Mutating a minibinder against a PRC-barrel domain protein

The target is a PRC-barrel domain containing protein from Dactylosporangium: MFTDPYQVWQWRTGTDTAVATGTRDLGGFRVEAADRFVGTVDDSSSVLGTTCLVVDNDPWIPGRKMILPAGTVDDVDCAGRTVHLDRTSDQIRESPDYDPTTFARPHYYDQVAHYFAGTYRR

The starting binder is: SKEKKAAANFLFNFLHEMMAYYGIPGLEELKRKKEEFKSGKISLEETAEYLRRKAAEVQAEVRRRAAQ

Computed backbone of the complex, before any changes:
Amino acid sequence: MFTDPYQVWQWRTGTDTAVATGTRDLGGFRVEAADRFVGTVDDSSSVLGTTCLVVDNDPWIPGRKMILPAGTVDDVDCAGRTVHLDRTSDQIRESPDYDPTTFARPHYYDQVAHYFAGTYRR
Amino acid sequence: SKEKKAAANFLFNFLHEMMAYYGIPGLEELKRKKEEFKSGKISLEETAEYLRRKAAEVQAEVRRRAAQ
């Protein structure tokens, strides 16, 4: 995984099949970093659910959204409607911003992948 | 719905880059579907269903190639 940064887009082995295939809508789920609550899964994630989630960091960081690659998700608690990450809130704060209005940059996906691949080795 | 359209554009571009990086065939089909979406020939709902299936296929192929 670390040597191929594009592996961050893969759900981890053991992830619920409906989550991993993108058939379960995670919109509205709480997102917990290793150290604190960092936001909720945005409703637009229903399109992206096989590779990543859009996370609305409000109210922690007002107005900010970000792309969370599937590989950063440690656990999805469907009963508790919570997504658990193995990244810290500082790592989430420093990740590349997601702006759907300017989001056509060809290098954005590479930037996100390399950022999160580098955070596996804390 | 603007946010979902942006998410669809994200996934089209993402799959293109992933398929190109790994050498997975099918880029012409992907490009055709993207144009159909941009021109309104297929709905956002139809597009999302296509993208979900295509992403699953691409991710499975990536996994198979990584095992070689």

All structures and binding outcomes here are predictions from modeled complexes, not measurements.

The first trial, Asn13→Tyr + Tyr22→His, leaves predicted affinity about level. Binder residue 13 trades contact with target Tyr109 for a hydrogen bond to the backbone of target His107. His22 only grazes target Asp4 and Tyr6, where tyrosine offered a hydrogen bond and packing. Gain and loss may cancel, and the starting design remains the incumbent, the best so far.

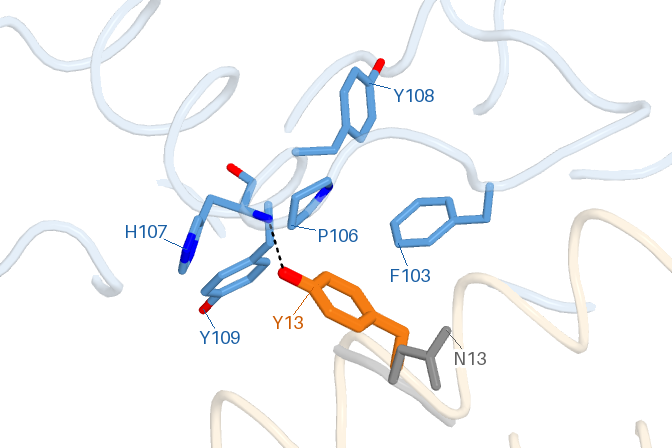
Asn13→Tyr, with the old side chain gray, the new one orange, and target residues including His107 and Tyr109 blue. These views use one predicted model apiece and draw its polar contacts as dashes; the discussion ignores those that don't recur across predictions.

Our model estimates that Asn13→Tyr + Phe14→Gln + Gln59→Phe boosts binding. The binder shifts, and Phe59 on its third helix takes over the target patch of Trp9, Thr51 and Tyr109 from Phe14 on its first. Gln14 hydrogen-bonds to the target backbone at Arg105 and Tyr108, as Tyr13 does at Phe103. The swap plausibly keeps an aromatic patch covered while satisfying backbone polar groups, though no single mutation can be credited. All three are kept.

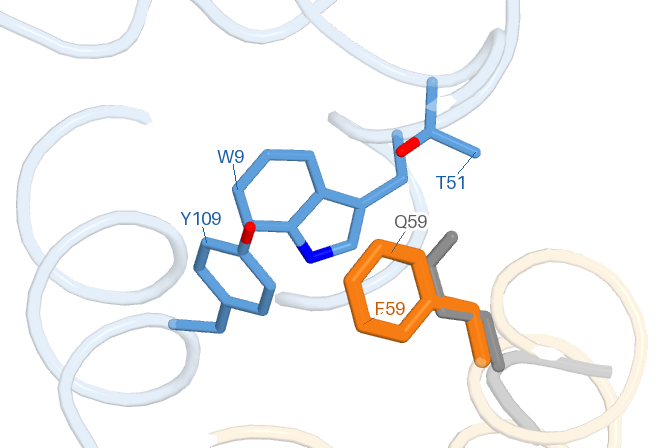
Gln59→Phe beside target Trp9, Thr51 and Tyr109, with the old binder laid onto the new pose.

Here Lys4→Arg + Ala7→Ile + Tyr13→Phe + Phe59→Glu sharply lowers predicted binding. No reliable complex emerges, so the new contacts are unknown. A carboxylate seems a poor substitute for the ring against target Trp9 and Tyr109, and isoleucine might crowd target Val47 and Leu48. The incumbent stays.

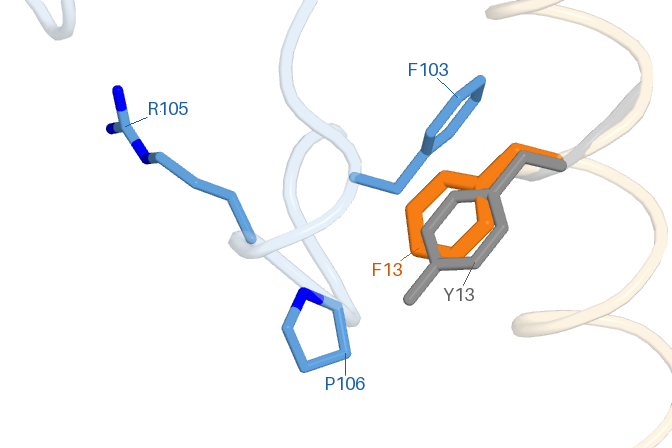
Tyr13→Phe, laid onto the earlier pose, near target Phe103, Arg105 and Pro106.

The Ala7→Met variant looks like a worse binder than the incumbent in the model. Methionine keeps alanine's contacts with target Val47 and Leu48 and also reaches Ser44 and Tyr98. Farther along the helix, however, binder Phe10 leaves target Pro100, Tyr13 loses its backbone hydrogen bond, and Tyr21 leaves target His107. Despite other new contacts, the added bulk appears to disturb the seating of the helix. Alanine stays.

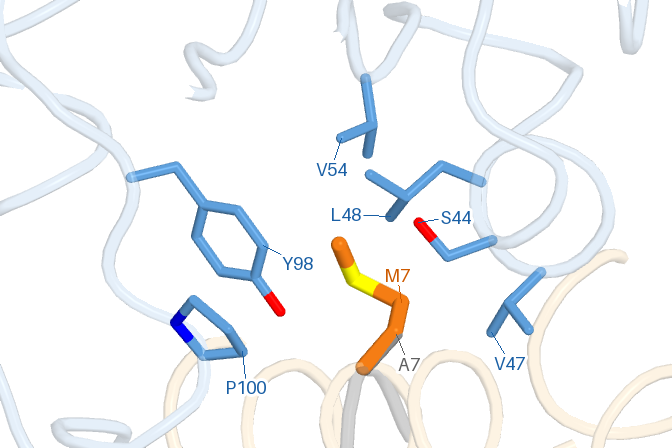
Ala7→Met among target Ser44, Val47, Leu48 and Tyr98.

Checked in silico, Glu3→Leu + Phe10→Met looks like a large downgrade, and no dependable pose is found. Binder Glu3 only brushed the target, whereas Phe10 lay against target Tyr98, Pro100, Tyr108 and Tyr109. Losing a flat ring from this ring-lined pocket is the likelier cause, although the two mutations are not separated. Neither is kept.

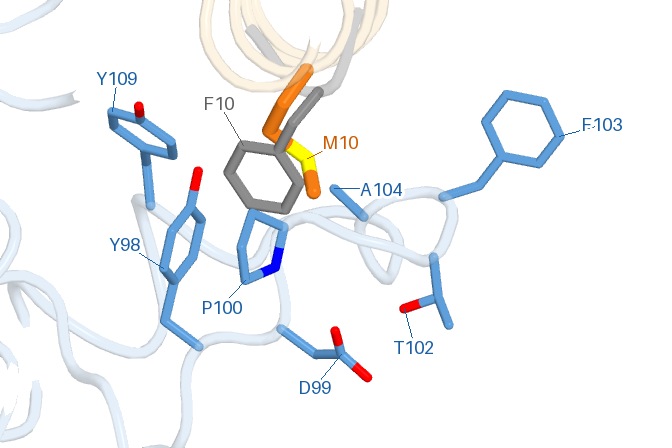
Phe10→Met near target Tyr98, Pro100 and Tyr109.

For Phe10→Ile + Leu11→Phe + Gln14→Trp + Leu51→Met, predicted affinity is far down, and the binder cannot be placed with confidence. The set removes the ring at position 10, enlarges the side chain facing target Leu48 and Tyr109, and replaces the amide that bonded to the target backbone. Any of these could spoil the fit, and the incumbent stands.

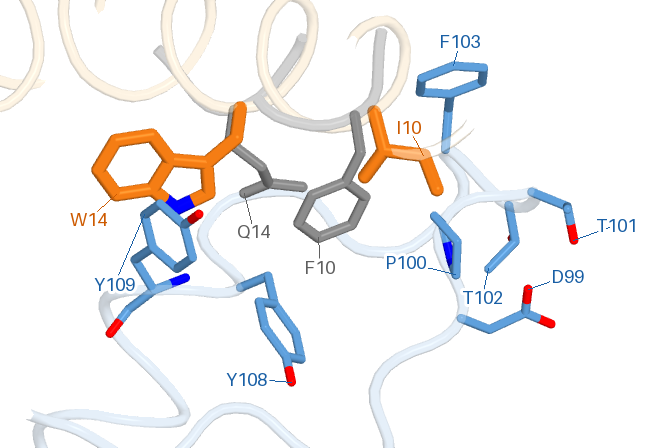
Phe10→Ile + Gln14→Trp, laid onto the earlier pose, near target Pro100, Tyr108 and Tyr109.

Our model estimates that Glu3→Ser improves binding. Glutamate skimmed target Ser44 and Lys65, and serine skims Asp42 and Ser44, while binder Tyr13 loses its backbone hydrogen bond. These contacts do not explain the gain. Relief of charge repulsion is possible, since Glu3 lay near target Asp42 in the starting complex. Ser3 is carried forward.

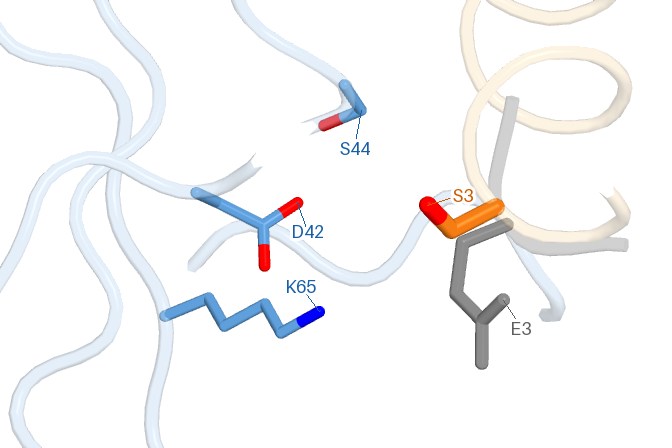
Glu3→Ser beside target Asp42, Ser44 and Lys65.

Here Leu51→Met keeps predicted binding about steady. On the third helix, either side chain only just reaches target Val47, so exchanging similar nonpolar groups probably matters little. This also suggests that Met51 did not drive the earlier loss in which it took part. Leucine stays.

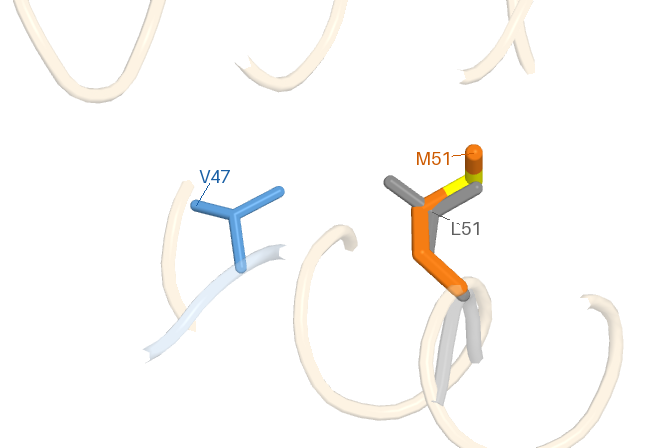
Leu51→Met near target Val47.

The Lys4→Arg + Gln14→Asn + Leu51→Phe + Arg63→Asn variant is predicted to bind less well than the incumbent. In a shifted pose, Asn14 bonds to target Thr51 instead of the backbone at Arg105 and Tyr108, perhaps because it is one methylene shorter. Arg4 gains a hydrogen bond to target Ser46, Phe51 remains peripheral, and Asn63 keeps a bond to target Gln10 but loses contact with Tyr6. None is kept.

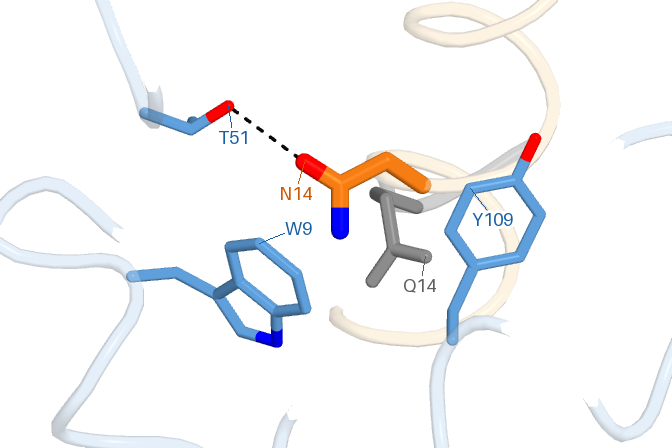
Gln14→Asn near target Trp9, Thr51 and Tyr109, with the old binder laid onto the new pose.

Checked in silico, Phe10→Trp + Ala55→Lys looks like an upgrade. Tryptophan retains target Tyr98, Pro100 and Tyr108 and adds Leu48, Ile67 and Tyr109, apparently filling the pocket more fully. Where Ala55 had no lasting contact, lysine lies along target Thr51 and Tyr109 and hydrogen-bonds to Thr51 and the Leu48 backbone, a role suited to its nonpolar stem and polar tip. Either mutation could supply the gain, and both join the incumbent.

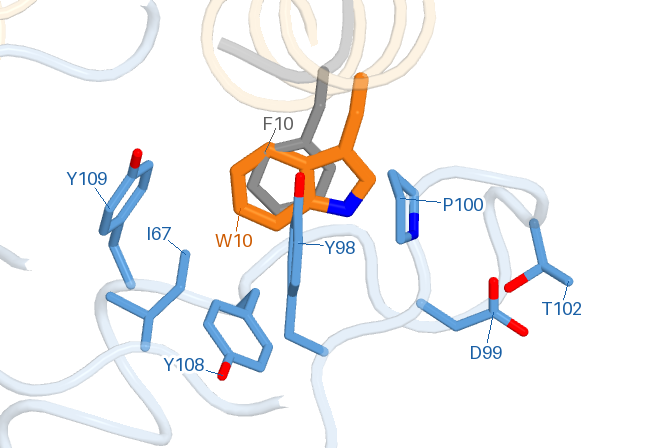
Phe10→Trp among target Ile67, Tyr98, Pro100, Tyr108 and Tyr109.

With Tyr22→Met + Val62→Phe, computed affinity goes down. Methionine gives up the hydrogen bond that binder Tyr22 now makes to target Asp110, while Phe62 simply meets target Tyr6, as valine did. The pair seems to sacrifice a polar contact without finding a new partner, and it is dropped.

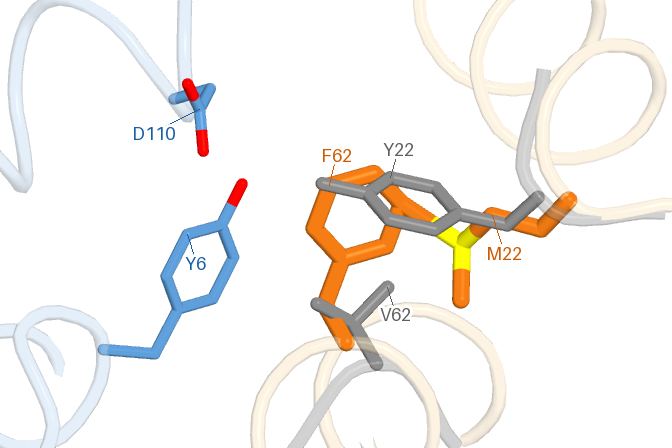
Tyr22→Met + Val62→Phe with target Tyr6 and Asp110.

Our model estimates that Glu17→Asn + Tyr22→Arg + Ala48→Phe + Phe59→Tyr greatly diminishes binding, and it yields no trustworthy complex. Phe48 may be too large where alanine met target Val47, or the added hydroxyl at position 59 may fit poorly among target Tyr6, Trp9, Thr51 and Tyr109. The binder's contacts with target Pro106 and Asp110 are also at stake. The incumbent stays.

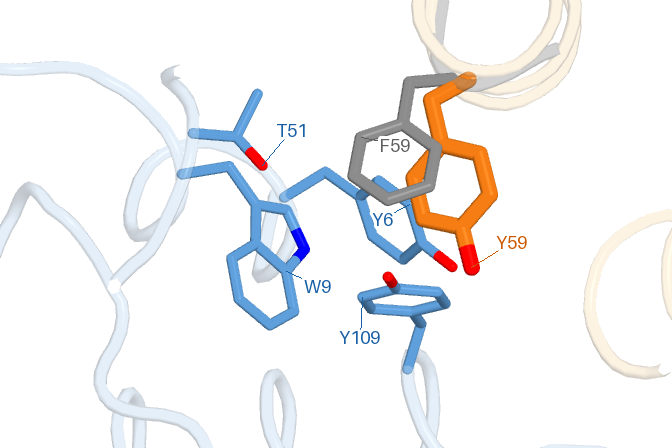
Phe59→Tyr, laid onto the earlier pose, among target Tyr6, Trp9, Thr51 and Tyr109.

Here Trp10→Phe + Phe59→Ile + Val62→Tyr steeply lowers predicted binding, leaving the pose uncertain. Both aromatic anchors shrink while the residue facing target Tyr6 grows. Phe10 served in earlier incumbents, so suspicion falls more on the other mutations or on the combination. None is kept.

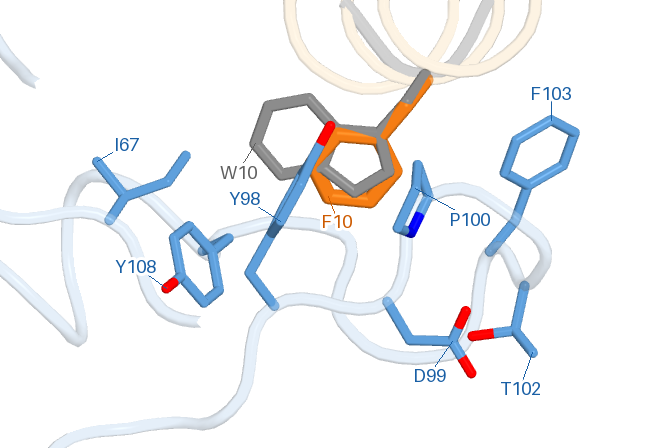
Trp10→Phe, laid onto the earlier pose, near target Ile67, Tyr98, Pro100 and Tyr108.

In the model, the Ala66→Leu variant looks like neither a better nor a worse binder than the incumbent. Near the end of the third helix, alanine made no steady contact, and leucine only grazes target Pro5 and Tyr6, probably burying too little surface to matter. Alanine stays.

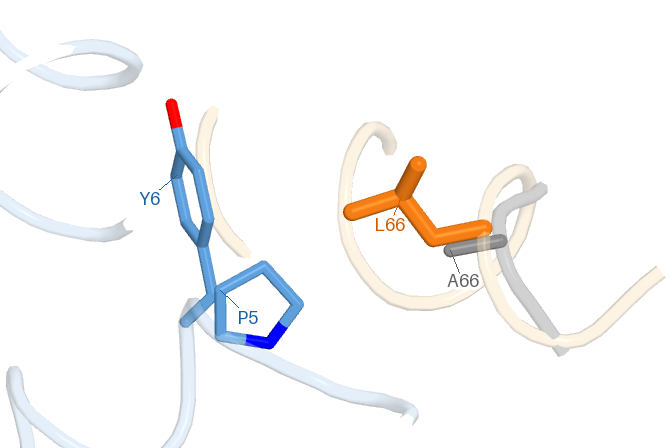
Ala66→Leu near target Pro5 and Tyr6.

Checked in silico, Trp10→Phe + Glu17→Gln + Tyr22→Phe + Ala48→Thr looks like a severe downgrade, with no credible pose. The set shrinks the pocket ring, deletes the hydroxyl facing target Asp110, and alters the binder residues against target Pro106 and Val47. Several losses may add up, but their shares are unknown. The incumbent stands.

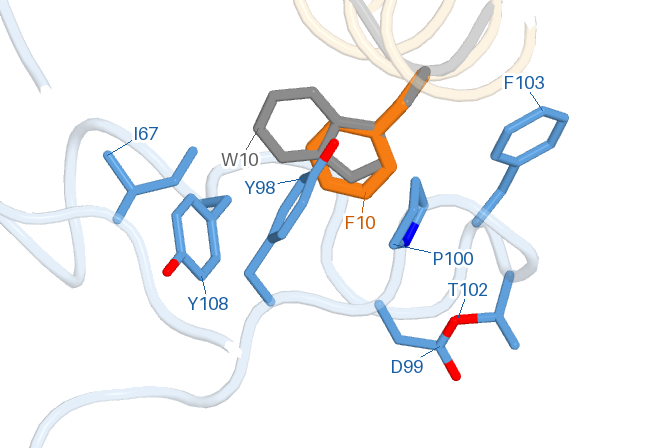
Trp10→Phe, laid onto the earlier pose, with target Ile67, Tyr98, Phe103 and Tyr108.

For Leu11→Met + Tyr21→Phe + Lys34→Met + Ala56→Leu, predicted affinity is up. Binder residue 11 moves from target Leu48 and Tyr109 to Val47 and Leu48, an aliphatic surface that may suit flexible methionine. Phe21 keeps the ring contact with target His107, Leu56 brushes target Thr51, and Met34 on the second helix has no steady target contact. These modest changes do not clearly explain the gain. All four are kept.

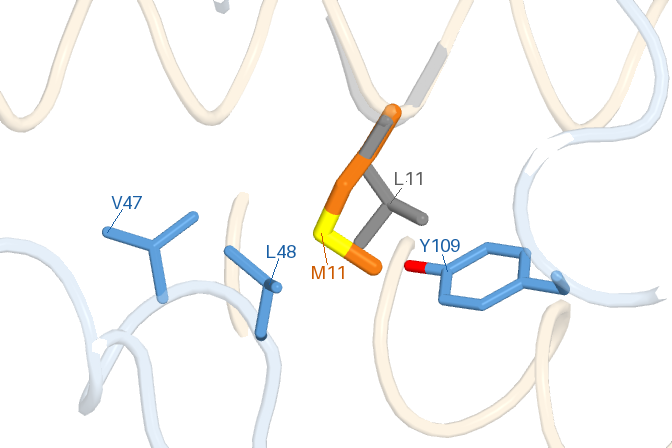
Leu11→Met beside target Val47, Leu48 and Tyr109.

This incumbent is the best design overall, with a confidently modeled interface and far better predicted binding than the start: SKSKKAAANWMFYQLHEMMAFYGIPGLEELKRKMEEFKSGKISLEETAEYLRRKKLEVFAEVRRRAAQ

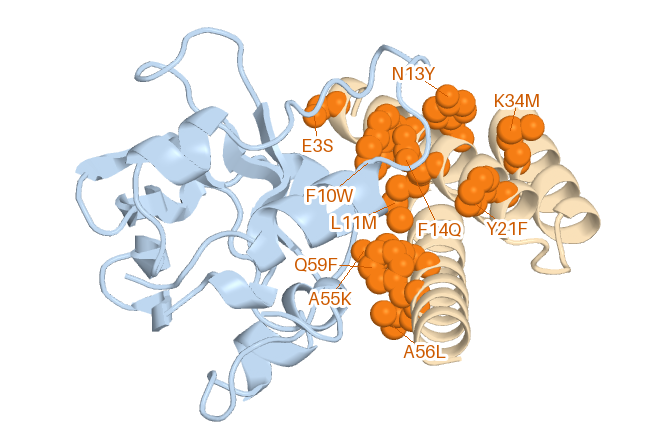
The final complex, with the target pale blue, the binder pale orange, and side chains that differ from the start as orange spheres.

The predictions favor two aromatic anchors on the binder: Trp10 among target Ile67, Tyr98, Pro100, Tyr108 and Tyr109, and Phe59 against target Tyr6, Trp9 and Tyr109. Around them, they favor side chains long enough to reach hydrogen-bond partners. Binder Tyr13 and Gln14 meet the target backbone from Phe103 to Tyr108, Lys55 meets target Leu48 and Thr51, and Tyr22 meets target Asp110. Nonpolar Met11 covers target Val47 and Leu48. These preferences are inferred from grouped mutations, whereas single mutations support serine over glutamate at position 3 and alanine over methionine at position 7.

The predictions argue against bulk at binder position 7 and, less directly, against nonaromatic residues at 10 or 59, tyrosine at 59, and replacing Gln14 or Tyr22. Nonpolar substitutions at the rim, as at positions 51 and 66, are expected to bring little.